An arginine stands on one helix of our target, a long, positively charged side chain with leucines and threonines for neighbours. The target is a tetratricopeptide repeat protein from Candidatus Microthrix sp., or possibly one domain of it, and its partner is a helical minibinder of 73 residues.

Target sequence: MCHPPSEGVGKRPRQPHPPPALGIGLGSLGDDYRDQGNLADAVGAHTESVTHYRRVLESDPDNPTYLRDLGIGLGSLGNDYRGQGNLADAVGAHTESVTHRRRVLESDPDNQRWISELDRALQKLTDLRGTNEN

Starting binder: MSVFDADAFREADSPDQAVQLWHEALHRYQEVSASPSDASSAERREAHRLLLQSLKVLEKVEKEEARERRRRR

The two are predicted to dock like this:
Amino acid sequence: MCHPPSEGVGKRPRQPHPPPALGIGLGSLGDDYRDQGNLADAVGAHTESVTHYRRVLESDPDNPTYLRDLGIGLGSLGNDYRGQGNLADAVGAHTESVTHRRRVLESDPDNQRWISELDRALQKLTDLRGTNEN
Amino acid sequence: MSVFDADAFREADSPDQAVQLWHEALHRYQEVSASPSDASSAERREAHRLLLQSLKVLEKVEKEEARERRRRR
């Protein structure tokens, strides 16, 4: 078998872009684990969701829906890390979430829902900084 | 609520100060948006501009904090 179908030479093929719905499914799975108190598996699922949304975002890097989905996933991951007492990683995840949510809002600055979401993300980060400085 | 000035935005250099400016700008924006009988769309546009300016301050402080975190690792 010298020539596998459509892949050409023996190097690893480029992975297809995963569909956006897979990121939502992984996020929901992480939320279920969190609701069960299983923070380790919540972190795993939310990390995979974030990784997925980064790949989706590569297809349209300024897409506000993809940026918002990534920001949501990072916020969930930050909450999981905080629940584990891993405050450094919680700060990191929430900081990145704020960055993406700020870009989402810049695309439609009158969007009241996105204003509220950014404000909530900032509050999470402020709360962590207060805890981290104690 | 108050008149914002460029000194407050320029002088903010900590995460807490940046978030405080965001909250003040957001509060003002919500206030002018809740008054539909006010004829001043210019006031609404200015409040919104200040909200966006507070986002730039947040970005500046975020970048500085990230730089500090990398130095500590």

Every structure and binding effect here is computed, and none is measured. Each trial makes one or more mutations in the current lead, meaning the best binder so far.

Under Glu59Tyr, on the binder's third helix, the interface is predicted to become weaker. An acid gives way to a bulky aromatic ring, but neither this variant nor the starting design can be placed reliably on the target, so there are no contacts to explain the loss.

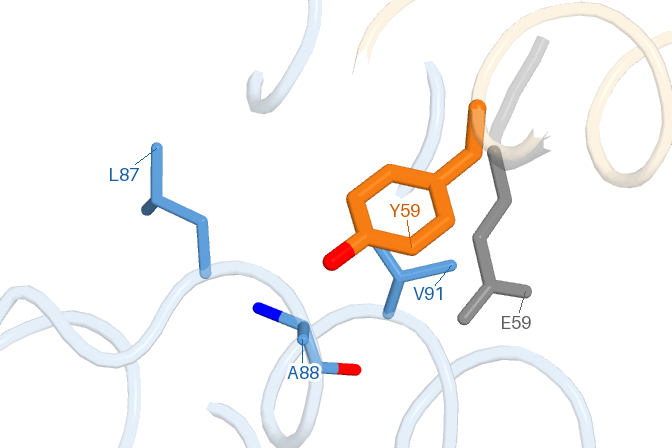
Glu59Tyr near target Leu87, Ala88 and Val91, with the old binder overlaid on the new pose, the old side chain gray, the new one orange and target residues blue. Only one of the repeated predictions is pictured each time, with dashes for its possible hydrogen bonds; the discussion ignores those that don't recur across predictions.

Benchmarked against the current lead, the Leu58Ser variant ranks lower for predicted binding. Serine is small and polar, so the third helix may be losing useful hydrophobic surface, although the docking is uncertain both before and after.

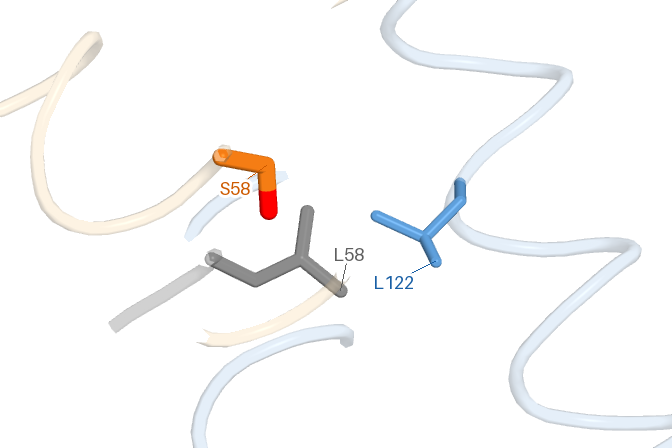
Leu58Ser beside target Leu122.

Glu65Tyr, further along the same helix, is expected to lower affinity for the target. Tyrosine is common at protein interfaces, but adding one here brings no well-defined binding mode, and the mutation is dropped.

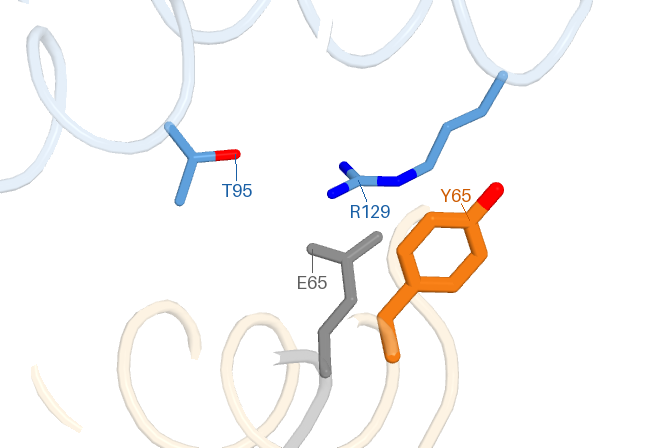
Glu65Tyr with target Thr95 and Arg129.

Trp22Tyr, on the second helix, renders the modelled binder less sticky toward the target. The side chain stays aromatic but shrinks, and its hydrogen-bond donor moves. Either change could matter, and without a dependable pose we cannot tell which.

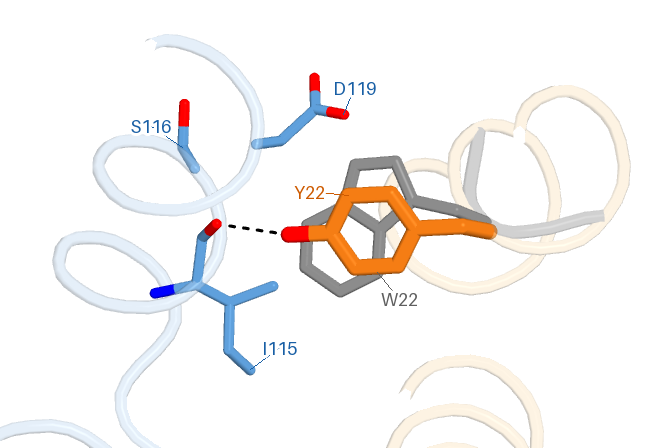
Trp22Tyr near target Ile115, Ser116 and Asp119, with the old binder overlaid on the new pose.

Carrying Glu65Gly, the binder forms a predicted interaction that roughly matches that of the current lead. The glycine makes no lasting contact with the target, and the glutamate it replaces seems dispensable. A tie leaves the starting design in place.

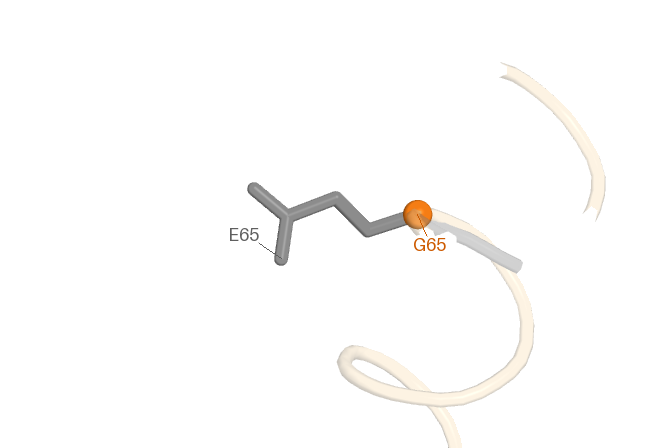
Glu65Gly, with the old binder overlaid on the new pose and no target residue close enough to draw.

With Val19Asp/Leu58Phe introduced, computed affinity falls. A hydrophobic residue on the second helix becomes charged, and one on the third grows bulkier. The complex remains ill defined, and neither mutation can be blamed alone.

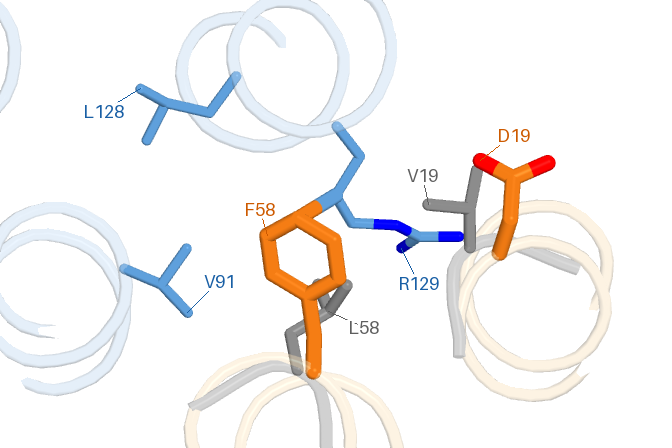
Val19Asp/Leu58Phe near target Val91, Leu128 and Arg129, with the old binder overlaid on the new pose.

Under Leu26Met/Leu51Lys/Glu59Asp, the interface is predicted to weaken. The second helix gains a flexible methionine, while the third trades a leucine for a positive charge and has an acid shortened. No trustworthy pose emerges to separate these effects.

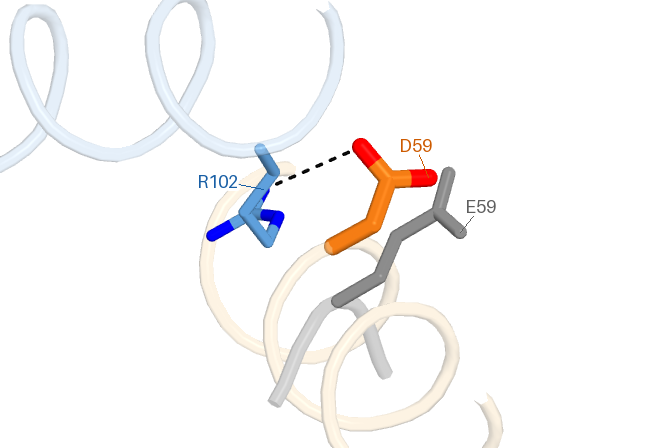
Glu59Asp beside target Arg102.

Set against the current lead, His23Leu/Glu59Tyr/Glu62Gln ranks lower for modelled binding. The second helix becomes greasier and the third loses negative charge, with the docking still unresolved. Glu59Tyr has already lost on its own, so this trial says little about its companions.

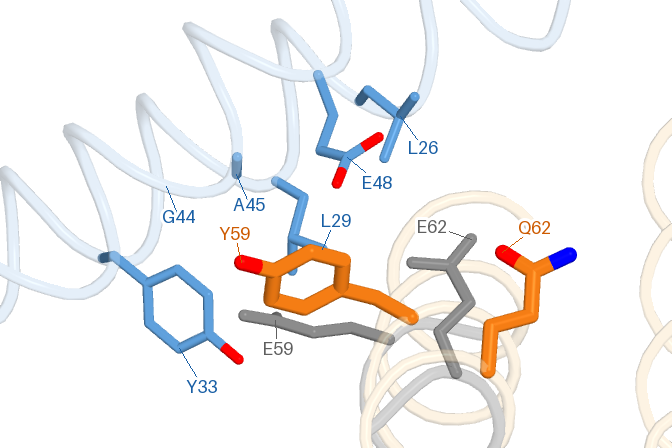
Glu59Tyr/Glu62Gln near target Leu26, Leu29, Tyr33 and Glu48, with the old binder overlaid on the new pose.

Tyr29His/Leu55Val/Arg69Lys is expected to reduce affinity. Each swap shrinks a side chain, the first on the second helix and the others on the third. There are no reliable contacts to interpret, and the starting design remains the current lead.

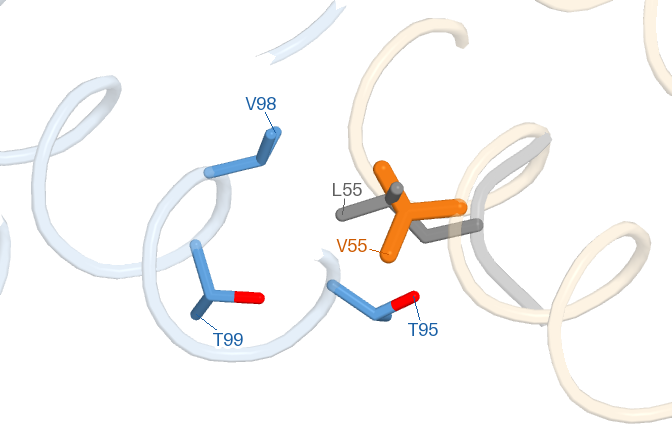
Leu55Val near target Thr95, Val98 and Thr99, with the old binder overlaid on the new pose.

Glu59Gly makes the binder stickier in the prediction, and this variant becomes the current lead. The binder now takes up a well-defined position, with Gly59 just grazing target Arg102. A glutamate might seem the natural partner for an arginine, yet having no side chain does better. Since tyrosine loses here, as does a combination containing aspartate, one plausible reading is that the third helix needs clearance to settle against the target.

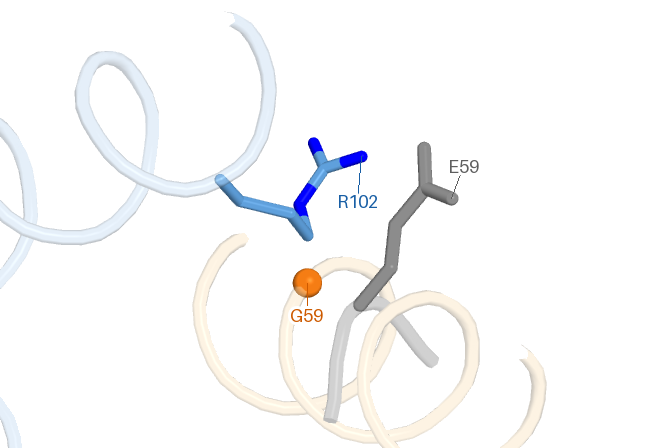
Glu59Gly beside target Arg102.

Carrying Pro15Leu, the binder forms a predicted interaction far stronger than that of the current lead, and the mutation is kept. Proline, at the start of the second helix, rests against target Arg129. Leucine keeps that contact and also reaches target Leu125, while binder Val19 comes to lie against target Thr126. The longer hydrophobic side chain probably helps seat this end of the helix.

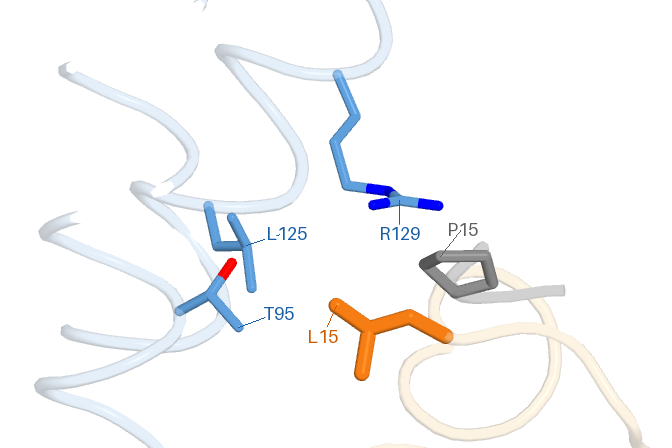
Pro15Leu with target Thr95, Leu125 and Arg129.

With Leu55Asp introduced, computed affinity falls sharply. The leucine, on the third helix, nestles against target Arg102 and Leu105, whereas the aspartate variant has no dependable placement at all. Arginine has a hydrocarbon stem as well as a charged tip, and the likely lesson is that this spot needs nonpolar packing. A short acid supplies little of that and is costly to pull out of water.

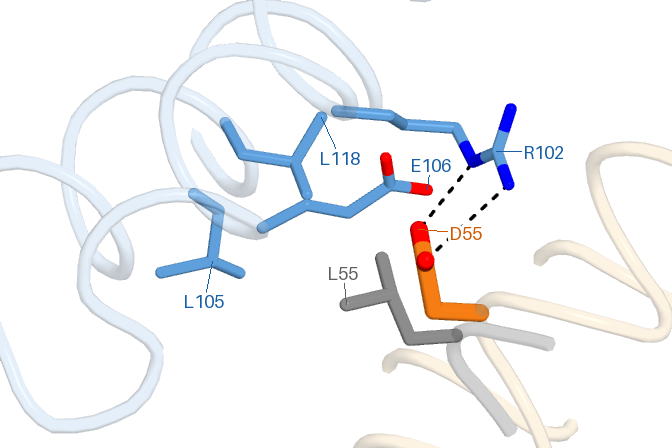
Leu55Asp among target Arg102, Leu105, Glu106 and Leu118.

Under Glu11Thr/Glu62Gln, the interface is predicted to become stronger, and both mutations carry forward. Position 11, on the first helix, has no persistent contact in either form. On the third helix, Glu62 makes a hydrogen bond to target Thr99 and a salt bridge with Arg102. Gln62 hydrogen-bonds to both and also to the backbone of target Thr95, while binder Leu51 gains packing against target Ile115. An amide can donate hydrogen bonds as well as accept them, which may explain the gain, though the trial does not isolate it.

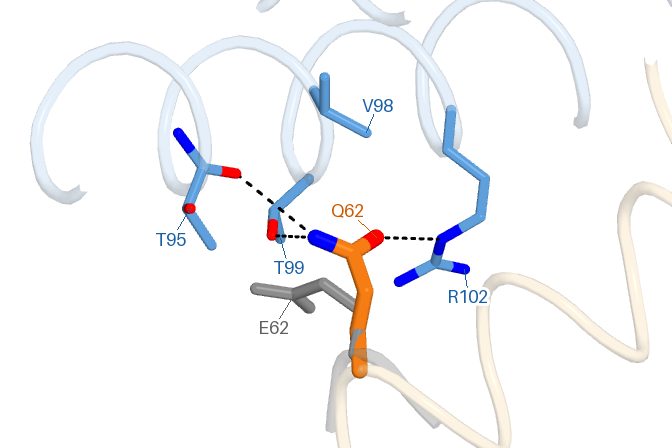
Glu62Gln with target Thr95, Val98, Thr99 and Arg102.

Benchmarked against the current lead, Trp22Phe/His23Phe ranks far lower for predicted binding. Trp22 lies across target Leu105, Ile115, Leu118 and Leu122, and both it and binder His23 hydrogen-bond to target Asp119. Phenylalanine side chains cannot make those bonds, and the variant no longer docks convincingly. The blame cannot be divided, but the earlier loss with Trp22Tyr suggests that tryptophan's large ring system matters.

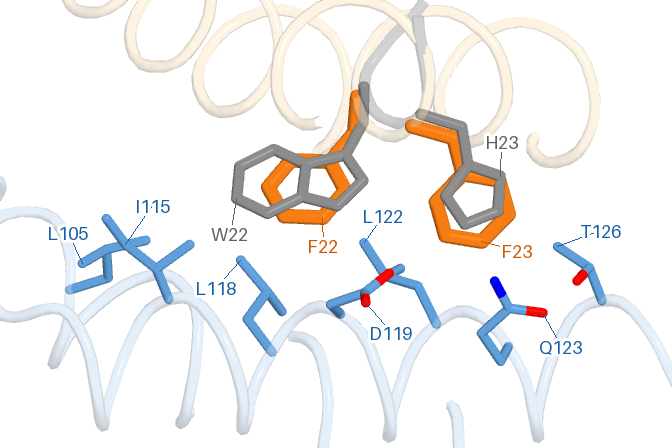
Trp22Phe/His23Phe with target Leu105, Ile115, Leu118, Asp119 and Leu122.

Val19Ile/Leu52Met/Glu64Arg is expected to raise affinity, and it becomes the current lead. Val19 by now only skims target Leu122 and Thr126, whereas the larger isoleucine packs against Leu122. On the third helix, Met52 keeps the leucine's contact with target Pro109 and extends to Leu105. Position 64 has no steady partner on the target either way. Fuller hydrophobic packing is a reasonable explanation, but no single mutation can claim the credit.

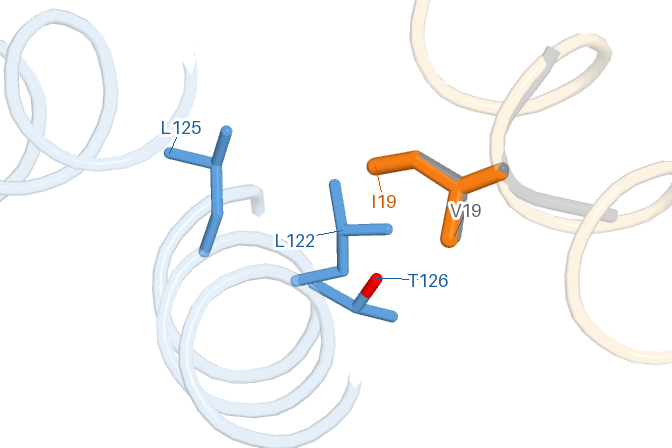
Val19Ile with target Leu122, Leu125 and Thr126.

Tyr29Phe/Leu58Val/Arg69Ala leaves the modelled binder about as sticky as before, so it is not adopted. Without its hydroxyl, residue 29 loses a hydrogen bond to target Gln112 and merely brushes Gln112 and Ile115. Val58 stays against target Arg102 but gives up the leucine's contact with Leu122. Position 69 makes no regular contact before or after. The lost interactions appear to be worth little, unless the mutations offset one another.

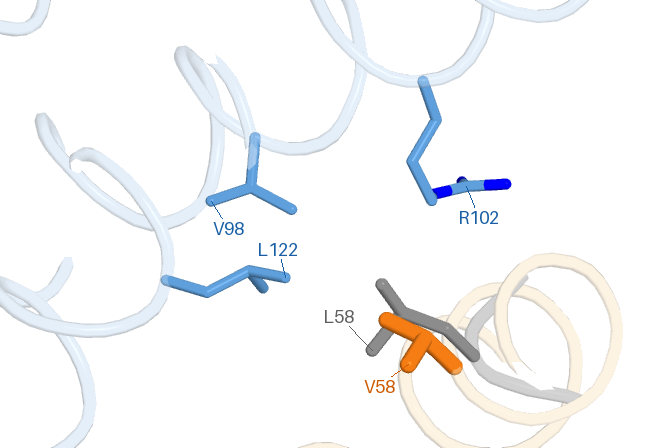
Leu58Val with target Val98, Arg102 and Leu122.

Carrying His23Gln, the binder forms a computed interaction about equal to that of the current lead, which stays unchanged. The histidine's hydrogen bond to target Asp119 gives way to glancing contacts with Asp119, Gln123 and Thr126. That bond therefore looks optional, at least when the replacement is polar.

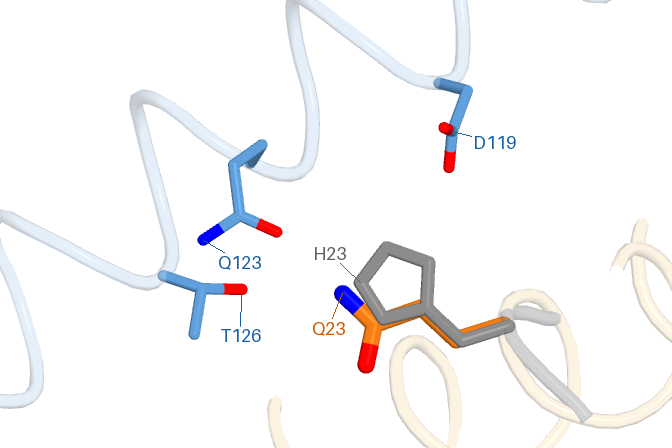
His23Gln with target Asp119, Gln123 and Thr126.

With Leu58Val introduced alone, predicted affinity holds about steady, and the leucine stays. Valine again keeps target Arg102 and loses Leu122. Taken with the earlier loss for serine, albeit in the starting design, this suggests that nonpolar character matters more here than reach.

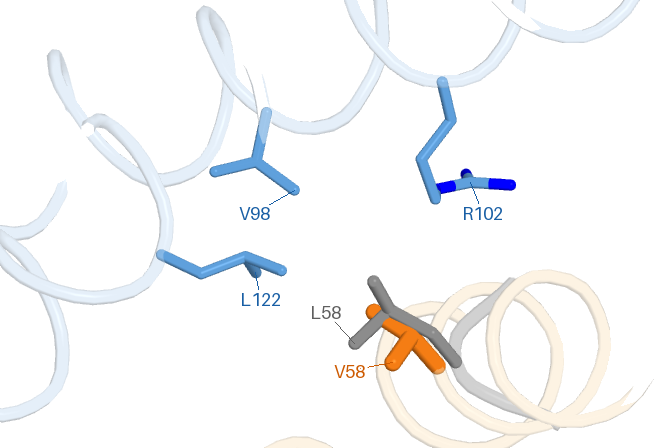
Leu58Val beside target Val98, Arg102 and Leu122.

Under Leu15Glu/Arg44His/Leu55His, the interface is predicted to become much weaker. In the current lead, Leu15 leans on target Arg129, Leu55 lies against target Arg102 and Leu105, and Arg44, on the third helix, only just reaches target Gln112. The variant has no settled pose. Replacing packing leucines with polar residues is the likeliest cause, in keeping with Leu55Asp, although the individual effects are unknown.

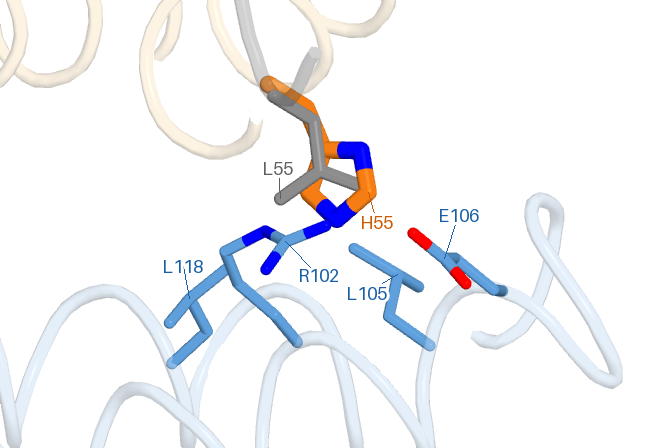
Leu55His among target Arg102, Leu105, Glu106 and Leu118.

The best design overall carries Glu11Thr/Pro15Leu/Val19Ile/Leu52Met/Glu59Gly/Glu62Gln/Glu64Arg. It ranks far above the start for predicted binding, and its interface is modelled with confidence.

Final binder: MSVFDADAFRTADSLDQAIQLWHEALHRYQEVSASPSDASSAERREAHRLLMQSLKVLGKVQKREARERRRRR

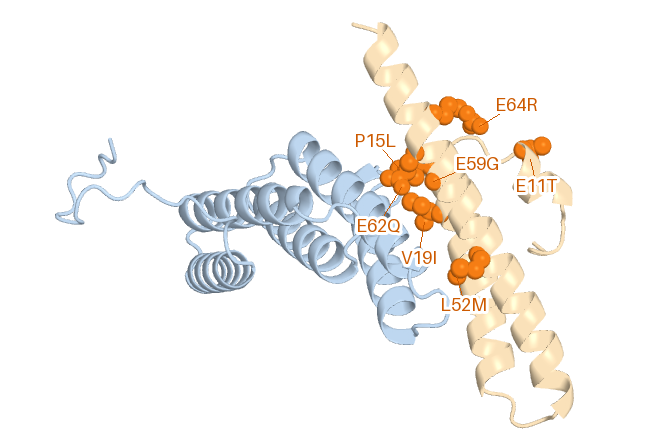
The whole final complex, with the target pale blue, the binder pale orange and the side chains that differ from the start as orange spheres.

For this target, the predictions favor a hydrophobic face built from the binder's second and third helices, with polar contacts around it. At its centre they favor tryptophan at position 22, covering target Leu105, Ile115, Leu118 and Leu122 while hydrogen-bonding to Asp119, and leucine at 55, against target Arg102 and Leu105. Leucine at 15, beside target Arg129, brings the largest predicted gain of any trial. Binder Ile19, Leu26, Leu51, Met52 and Leu58 complete the packing, with valine serving about as well at 58.

Near target Arg102, the predictions favor glycine at binder position 59 and, on the evidence of a paired mutation, glutamine at 62. Elsewhere, binder Asp16 forms a salt bridge with target Arg129, and binder His48 hydrogen-bonds to target Asp110 and the Pro109 backbone, though neither position is tested. The hydrogen bonds from binder His23 and Tyr29 seem more negotiable.

The predictions disfavor a smaller ring at 22, a bulky one at 59, and polar replacements for the packing leucines. They also argue against placing an acid simply because a target arginine is close: around Arg102, the preferred designs use nonpolar packing, a neutral amide and room to approach.